# A minibinder interface on NADH dehydrogenase I subunit 6

The target was NADH dehydrogenase I-ubiquinone oxidoreductase subunit 6 (chain J) from Alphaproteobacteria, or possibly one domain of it: MNKNDLISKVAGDTGLTKSDAANAIESVLDTITAQLASGGEVRLIGFGTFLVTRRNASTGRNPQTGAAIQIPASNQPKFRAGKALKEAANR

The starting design was a 93-residue minibinder: SSALEKAYEINKAIAQAAALAQGASPAEAASIGATMATIFMLLLLDDPDNMPDDGGDDDDGDMSPEEFKKTLESTAKILSEVVKKFLKKLKKQ

The predicted pose of the binder on its target:
Amino acid sequence: MNKNDLISKVAGDTGLTKSDAANAIESVLDTITAQLASGGEVRLIGFGTFLVTRRNASTGRNPQTGAAIQIPASNQPKFRAGKALKEAANR
Amino acid sequence: SSALEKAYEINKAIAQAAALAQGASPAEAASIGATMATIFMLLLLDDPDNMPDDGGDDDDGDMSPEEFKKTLESTAKILSEVVKKFLKKLKKQ
């Protein structure tokens, strides 16, 4: 689901204007982004936890040229679903 | 879906309480609560991926009272920040 789909769905479900729904969604995303950028977690009781894991730098090879490639270290955002949410999704 | 309903209701209640504490009217706070819970539910239905859970628990009864309280407080801090940002955007209109 893209951002515009989310805005339309939220507006329809809540009765907000699309402008207000967009602002609400931006407030959510900005808060999650800021918390993860600071190295924190976002815990949503009953749903799960957004967190960041670190992928270490590594070296690979370009399969077409054989040349060594550096794969840089990066931060990997992840979501851990709580057990109840996983069970609901899998019924 | 019962687990999703419980998650929706508890986050709605937390966001509503945060909005009231920040000066929203009762009607505005109820709308904010529903809005925030709806956003989280829609986000999480779209991407239930990839890290394994710790594999233990299926409801609130498995969490110790201390763990449950800490998780509630952590969620409340996040929802207070979200509500704060949203109320600021409403004032700027």

Binder helix 1 lay against target Ile45, Gly46 and Phe47. Helix 2 ran across a largely hydrophobic target surface, from the helical residues Val10, Ile25 and Val28 to the strand residues Phe50 and Phe79. Beyond an aspartate-rich loop, helix 3 followed the target from Ile45 and Arg43 to Ser27 and Asn23.

Structures and outcomes alike were computed, not measured, with binding judged from each variant's modelled interface. Every change was made to the best binder so far, the incumbent.

## Variant 1

Valine in place of Thr35 and aspartate in place of Asn50, both in helix 2, left predicted binding about the same. Valine kept the contact with target Leu16 and added Thr14, while position 50 had no stable partner either way. The starting design stayed.

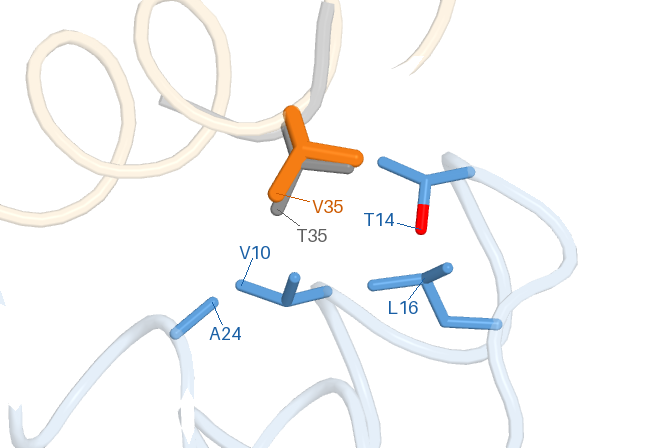
Valine (orange) in place of Thr35 (gray), with target Val10, Thr14, Leu16 and Ala24 (blue). These views use one predicted model apiece and draw its polar contacts as dashes; the description keeps to bonds found in a majority of the models.

## Variant 2

With valine in place of Ile39 in helix 2, the design was predicted to bind far more weakly. Isoleucine had nestled among target Val10, Ala24, Ile25 and Val28. Valine, one carbon smaller, lost Ala24. Although binder Met36 picked up that contact, the pocket was probably underfilled.

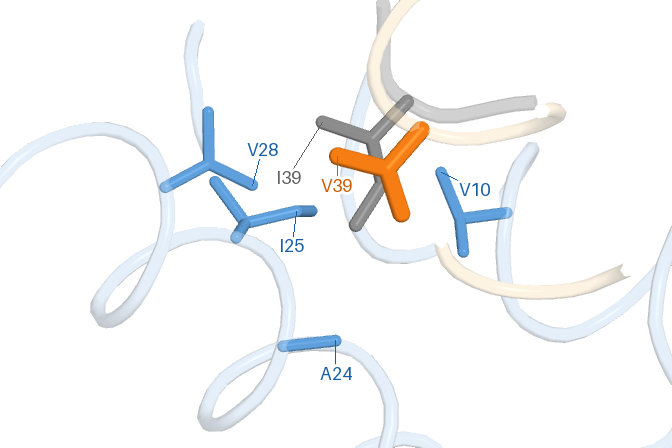
Valine in place of Ile39, with target Val10, Ala24, Ile25 and Val28.

## Variant 3

Aspartate in place of loop residue Met51 and tryptophan in place of Ile78 in helix 3 weakened predicted binding. Position 51 lost target Lys78. Tryptophan kept target Val42 and exchanged Gln35 for Val28, Thr31, Ile32 and Leu44. Despite that wider reach, its bulk or the missing methionine may have been costly.

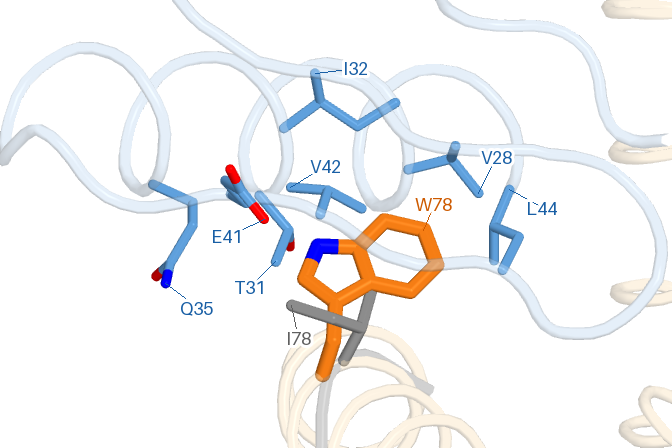
Tryptophan in place of Ile78, with target residues including Val28, Gln35 and Val42.

## Variant 4

Leucine in place of Ala34 in helix 2 and tyrosine in place of Phe86 in helix 3 gave a design predicted to bind more tightly, and both were kept. Leucine reached target Thr14, where alanine had no lasting contact. Tyrosine preserved the packing against target Asn23 and Ala24 and the backbone hydrogen bond to Ser27. The added leucine contact was a plausible cause, though this pair could not establish it.

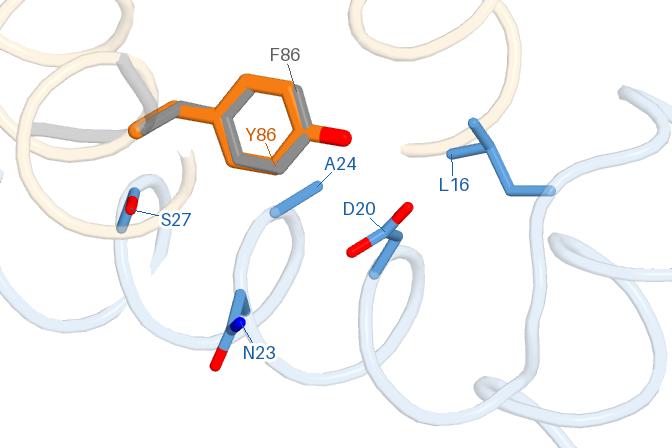
Tyrosine in place of Phe86, with target residues including Asn23, Ala24 and Ser27.

## Variant 5

Methionine in place of Leu72 and alanine in place of Ser74, both in helix 3, made little predicted difference and were not kept. Methionine met target Ile45 as leucine had, while alanine only grazed Arg43, the serine's former target partner.

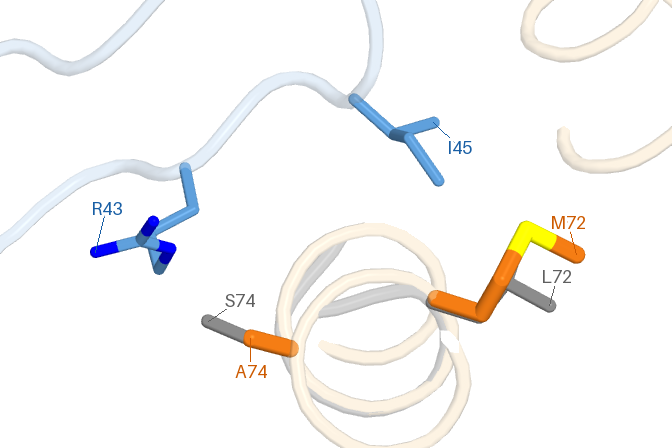
Methionine in place of Leu72 and alanine in place of Ser74, with target Arg43 and Ile45.

## Variant 6

Valine in place of Thr35, together with phenylalanine in place of Tyr86, was predicted to bind far more weakly. Thr35 had touched target Leu16, and Tyr86 target Asn23, Ala24 and Ser27, but the variant could not be placed reliably. Both substitutes had been tolerated in earlier designs, and the contacts did not explain the drop.

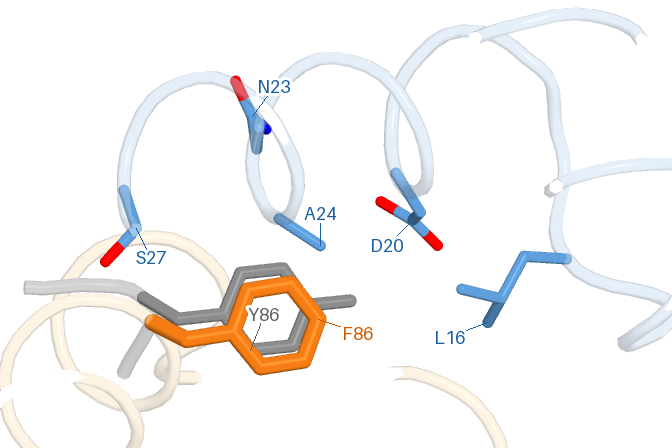
Phenylalanine in place of Tyr86, with target residues including Asn23, Ala24 and Ser27.

## Variant 7

Pairing valine in place of Thr35 with aspartate in place of Thr75 in helix 3 made predicted binding far weaker, with no trustworthy model of the complex. Thr75 had hydrogen-bonded to the backbone of target Arg43 and Ile45. A carboxylate cannot donate a hydrogen bond as a hydroxyl does, which may have mattered, but valine could also have contributed.

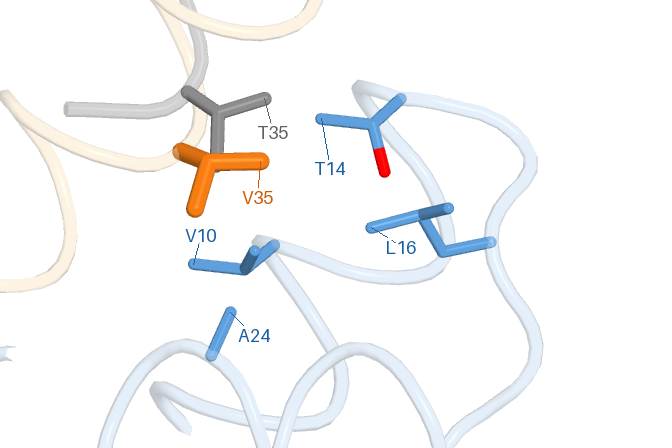
Valine in place of Thr35, with target Val10, Thr14, Leu16 and Ala24.

## Variant 8

With phenylalanine in place of Ala7 in helix 1 and histidine in place of Glu81 in helix 3, the design was predicted to bind far more weakly. Its placement was uncertain. Ala7 had sat against target Gly46 and Phe47, whereas Glu81 only brushed target Thr31, so crowding by the phenyl ring seemed the likelier cause.

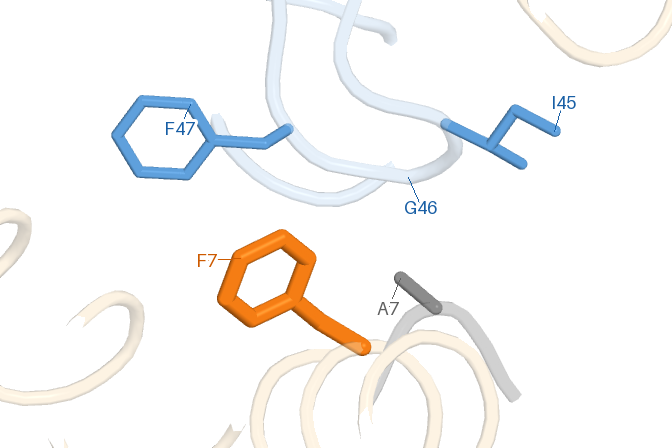
Phenylalanine in place of Ala7, with target Ile45, Gly46 and Phe47.

## Variant 9

Isoleucine in place of Tyr86 greatly weakened predicted binding. It retained target Ala24 but lost Asn23 and the backbone hydrogen bond to Ser27. Farther away, binder Asp57 lost its salt bridge to target Lys86. A short, branched side chain apparently could not seat helix 3 as a flat ring did.

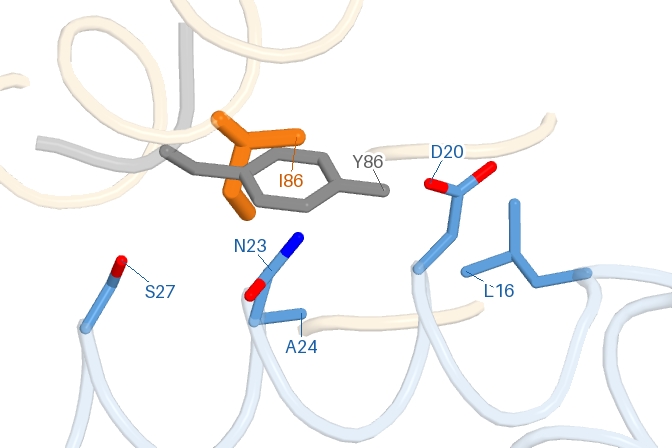
Isoleucine in place of Tyr86, with target residues including Asn23, Ala24 and Ser27.

## Variant 10

Glutamate in place of Leu72 was predicted to bind about as tightly as the incumbent, which stayed. Its contact with target Ile45 became marginal, while binder Thr75 gained target Leu44. Position 72 was probably exposed enough to tolerate a charge.

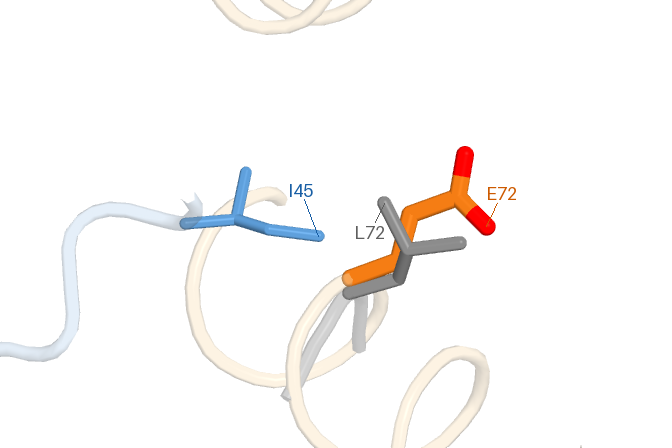
Glutamate in place of Leu72, with target Ile45.

## Variant 11

Serine in place of Gly56 in the loop left predicted binding essentially unchanged and was not kept. A glancing contact with target Arg80 became firmer, perhaps too small a gain to matter in a flexible segment.

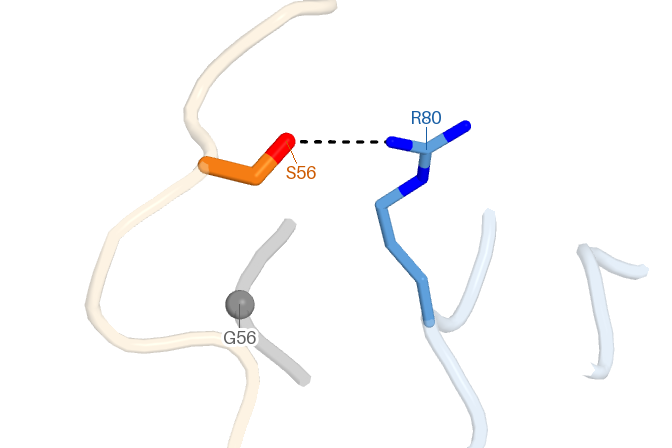
Serine in place of Gly56 near target Arg80, with the old binder overlaid on the new pose.

## Variant 12

With leucine in place of Asp47, late in helix 2, the design was predicted to bind more tightly and became the incumbent. Aspartate had scarcely reached target Met1, whereas leucine lay against target Phe50 and Phe79. Covering those rings with a nonpolar side chain apparently outweighed the loss of loop contacts to target Thr49 and Lys86.

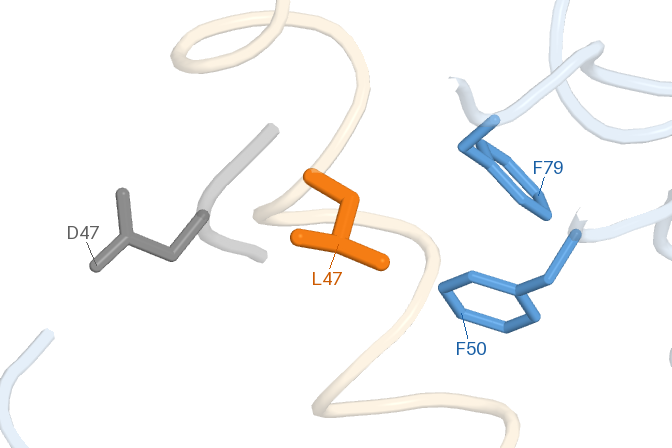
Leucine in place of Asp47 near target Phe50 and Phe79, with the old binder overlaid on the new pose.

## Variant 13

Phenylalanine in place of Asn11 in helix 1 and threonine in place of loop residue Asp60 made predicted binding far weaker. The original side chains had hydrogen-bonded to the target backbone at Ile45 and Lys83, respectively. Phenylalanine cannot make such a bond, but with two changes and no reliable complex, the cause remained uncertain.

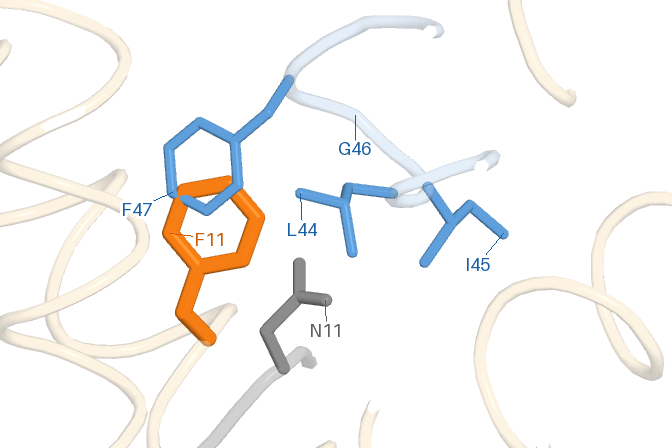
Phenylalanine in place of Asn11 near target Leu44 through Phe47, with the variant overlaid on the earlier pose.

## Variant 14

Aspartate in place of Thr75 and asparagine in place of Lys85, both in helix 3, gave a design predicted to bind more weakly. Aspartate kept the hydrogen bond to the target backbone at Ile45 but lost the one at Arg43, consistent with a missing hydroxyl donor. Asparagine traded packing against target Ser27 and Asp30 for a hydrogen bond to Thr31. Either change could have been responsible.

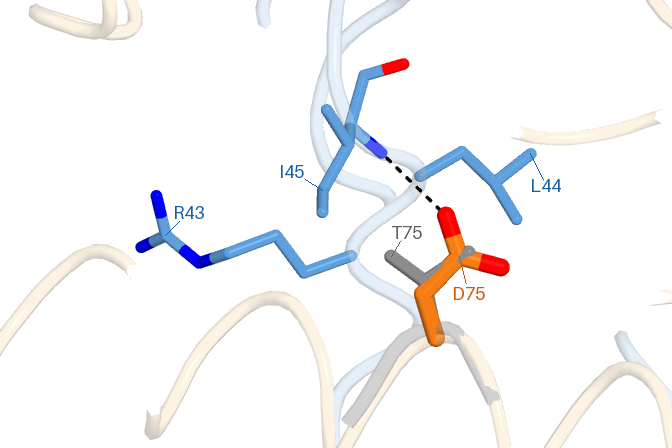
Aspartate in place of Thr75, with target Arg43, Leu44 and Ile45.

## Variant 15

Alanine in place of Asp46 in helix 2 and asparagine in place of Met51 weakened predicted binding. Alanine gave up only a faint contact with target Met1. Methionine had rested against target Lys78 and Phe79, while asparagine merely skimmed the latter, suggesting that lost nonpolar packing was the larger cost.

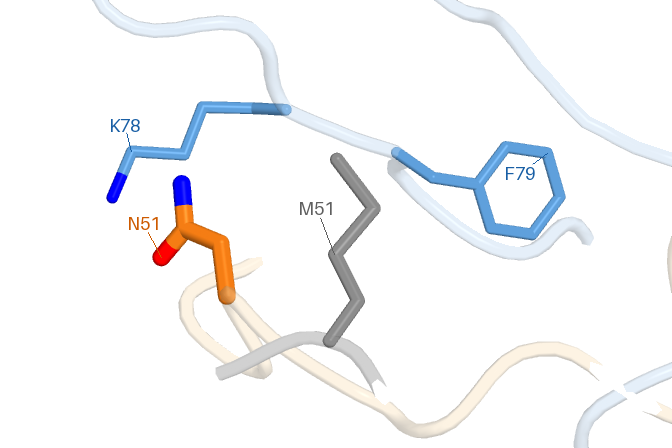
Asparagine in place of Met51 near target Lys78 and Phe79, with the old binder overlaid on the new pose.

## Variant 16

With proline in place of Leu4 in helix 1 and alanine in place of Met36 in helix 2, the design was predicted to bind far more weakly. Position 4 kept target Ala84 but exchanged Phe47 for Glu87 and Ala88, and position 36 lost light contacts with target Ala24 and Val28. Proline may have disturbed its helix, or alanine may have left a cavity.

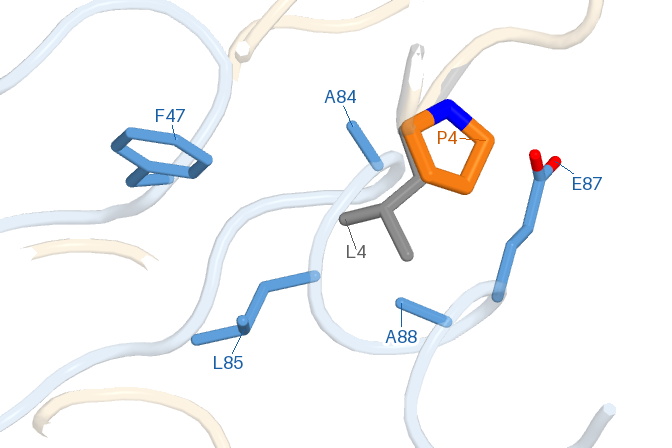
Proline in place of Leu4, with target residues including Phe47, Ala84 and Ala88.

## Variant 17

Leucine in place of Phe40 and alanine in place of Pro48, both in helix 2, tightened predicted binding and were carried forward. Leucine held target Leu44 and Phe47 while releasing Val28. Alanine met target Leu85, whereas proline had only grazed Phe79. Removing proline may have let the helix end settle better, though neither change was tested alone.

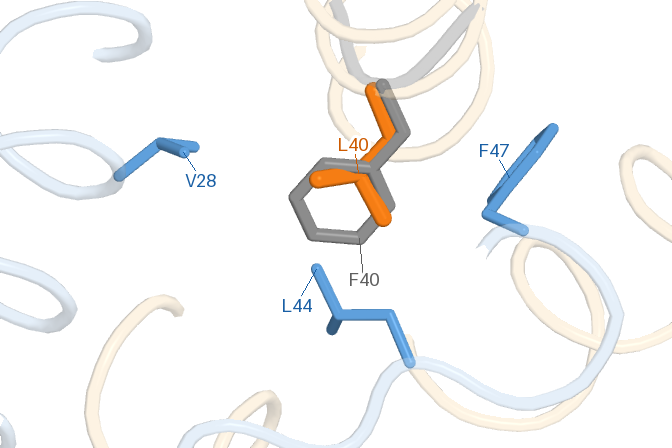
Leucine in place of Phe40, with target Val28, Leu44 and Phe47.

## Variant 18

Glutamine in place of Asn11 and lysine in place of Leu34 produced a variant predicted to bind more weakly. Glutamine preserved the hydrogen bond to target Ile45 and the Phe47 contact. Lysine swapped packing against target Thr14 for a hydrogen bond to the backbone of Asp13. That may have been a poor trade, or the longer glutamine may have fitted less well.

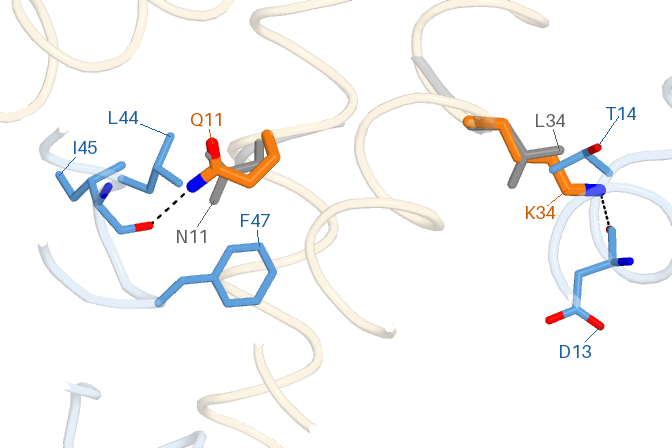
Glutamine in place of Asn11 and lysine in place of Leu34, with target residues including Asp13, Thr14, Ile45 and Phe47.

## Variant 19

Phenylalanine in place of Tyr86, now alone, left predicted binding about level, and the incumbent stayed. Contacts with target Asn23, Ala24 and Ser27 persisted. The hydroxyl thus seemed dispensable here, which pointed toward Leu34 as the source of the gain in variant 4.

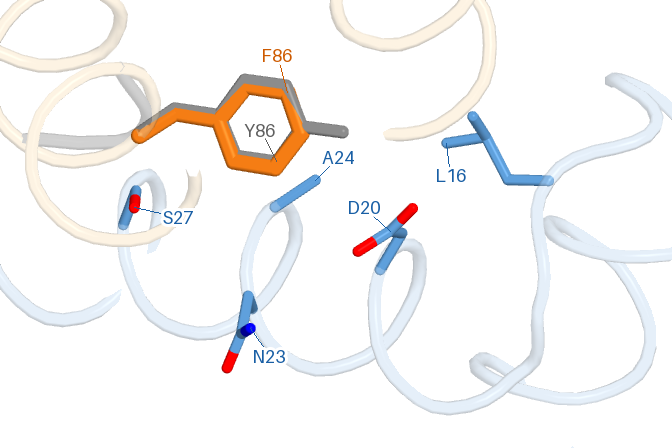
Phenylalanine in place of Tyr86, with target residues including Asn23, Ala24 and Ser27.

## The best design and what the target favors

Variant 17 was the best overall: SSALEKAYEINKAIAQAAALAQGASPAEAASIGLTMATILMLLLLDLADNMPDDGGDDDDGDMSPEEFKKTLESTAKILSEVVKKYLKKLKKQ

It differed from the start by Leu34, Leu40, Leu47, Ala48 and Tyr86, and was predicted to bind far more tightly, with a confidently modelled interface.

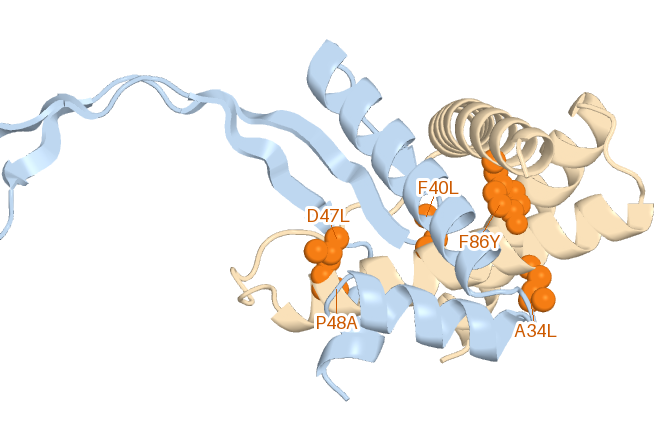
The final complex, with the target pale blue, the binder pale orange and the changed side chains as orange spheres.

The predictions favor a long nonpolar face on binder helix 2: isoleucine at 39 to fill the pocket by target Ala24, leucine at 47 over target Phe50 and Phe79, and probably leucine at 34 against target Thr14. Binder Leu40 and Ala48 are favored as a pair, and position 86 prefers an aromatic ring.

Paired changes suggest, less firmly, keeping binder position 7 small, methionine at 51, and Asn11 and Thr75 for their hydrogen bonds to the target backbone. Binder positions 50, 56, 72 and 74 tolerated what was tried. The predictions argue against shortening Ile39 or removing the ring at 86, and tentatively against proline at 4, a charge at 34 or 75, and valine at 35, which was tolerated once but appeared in two large losses.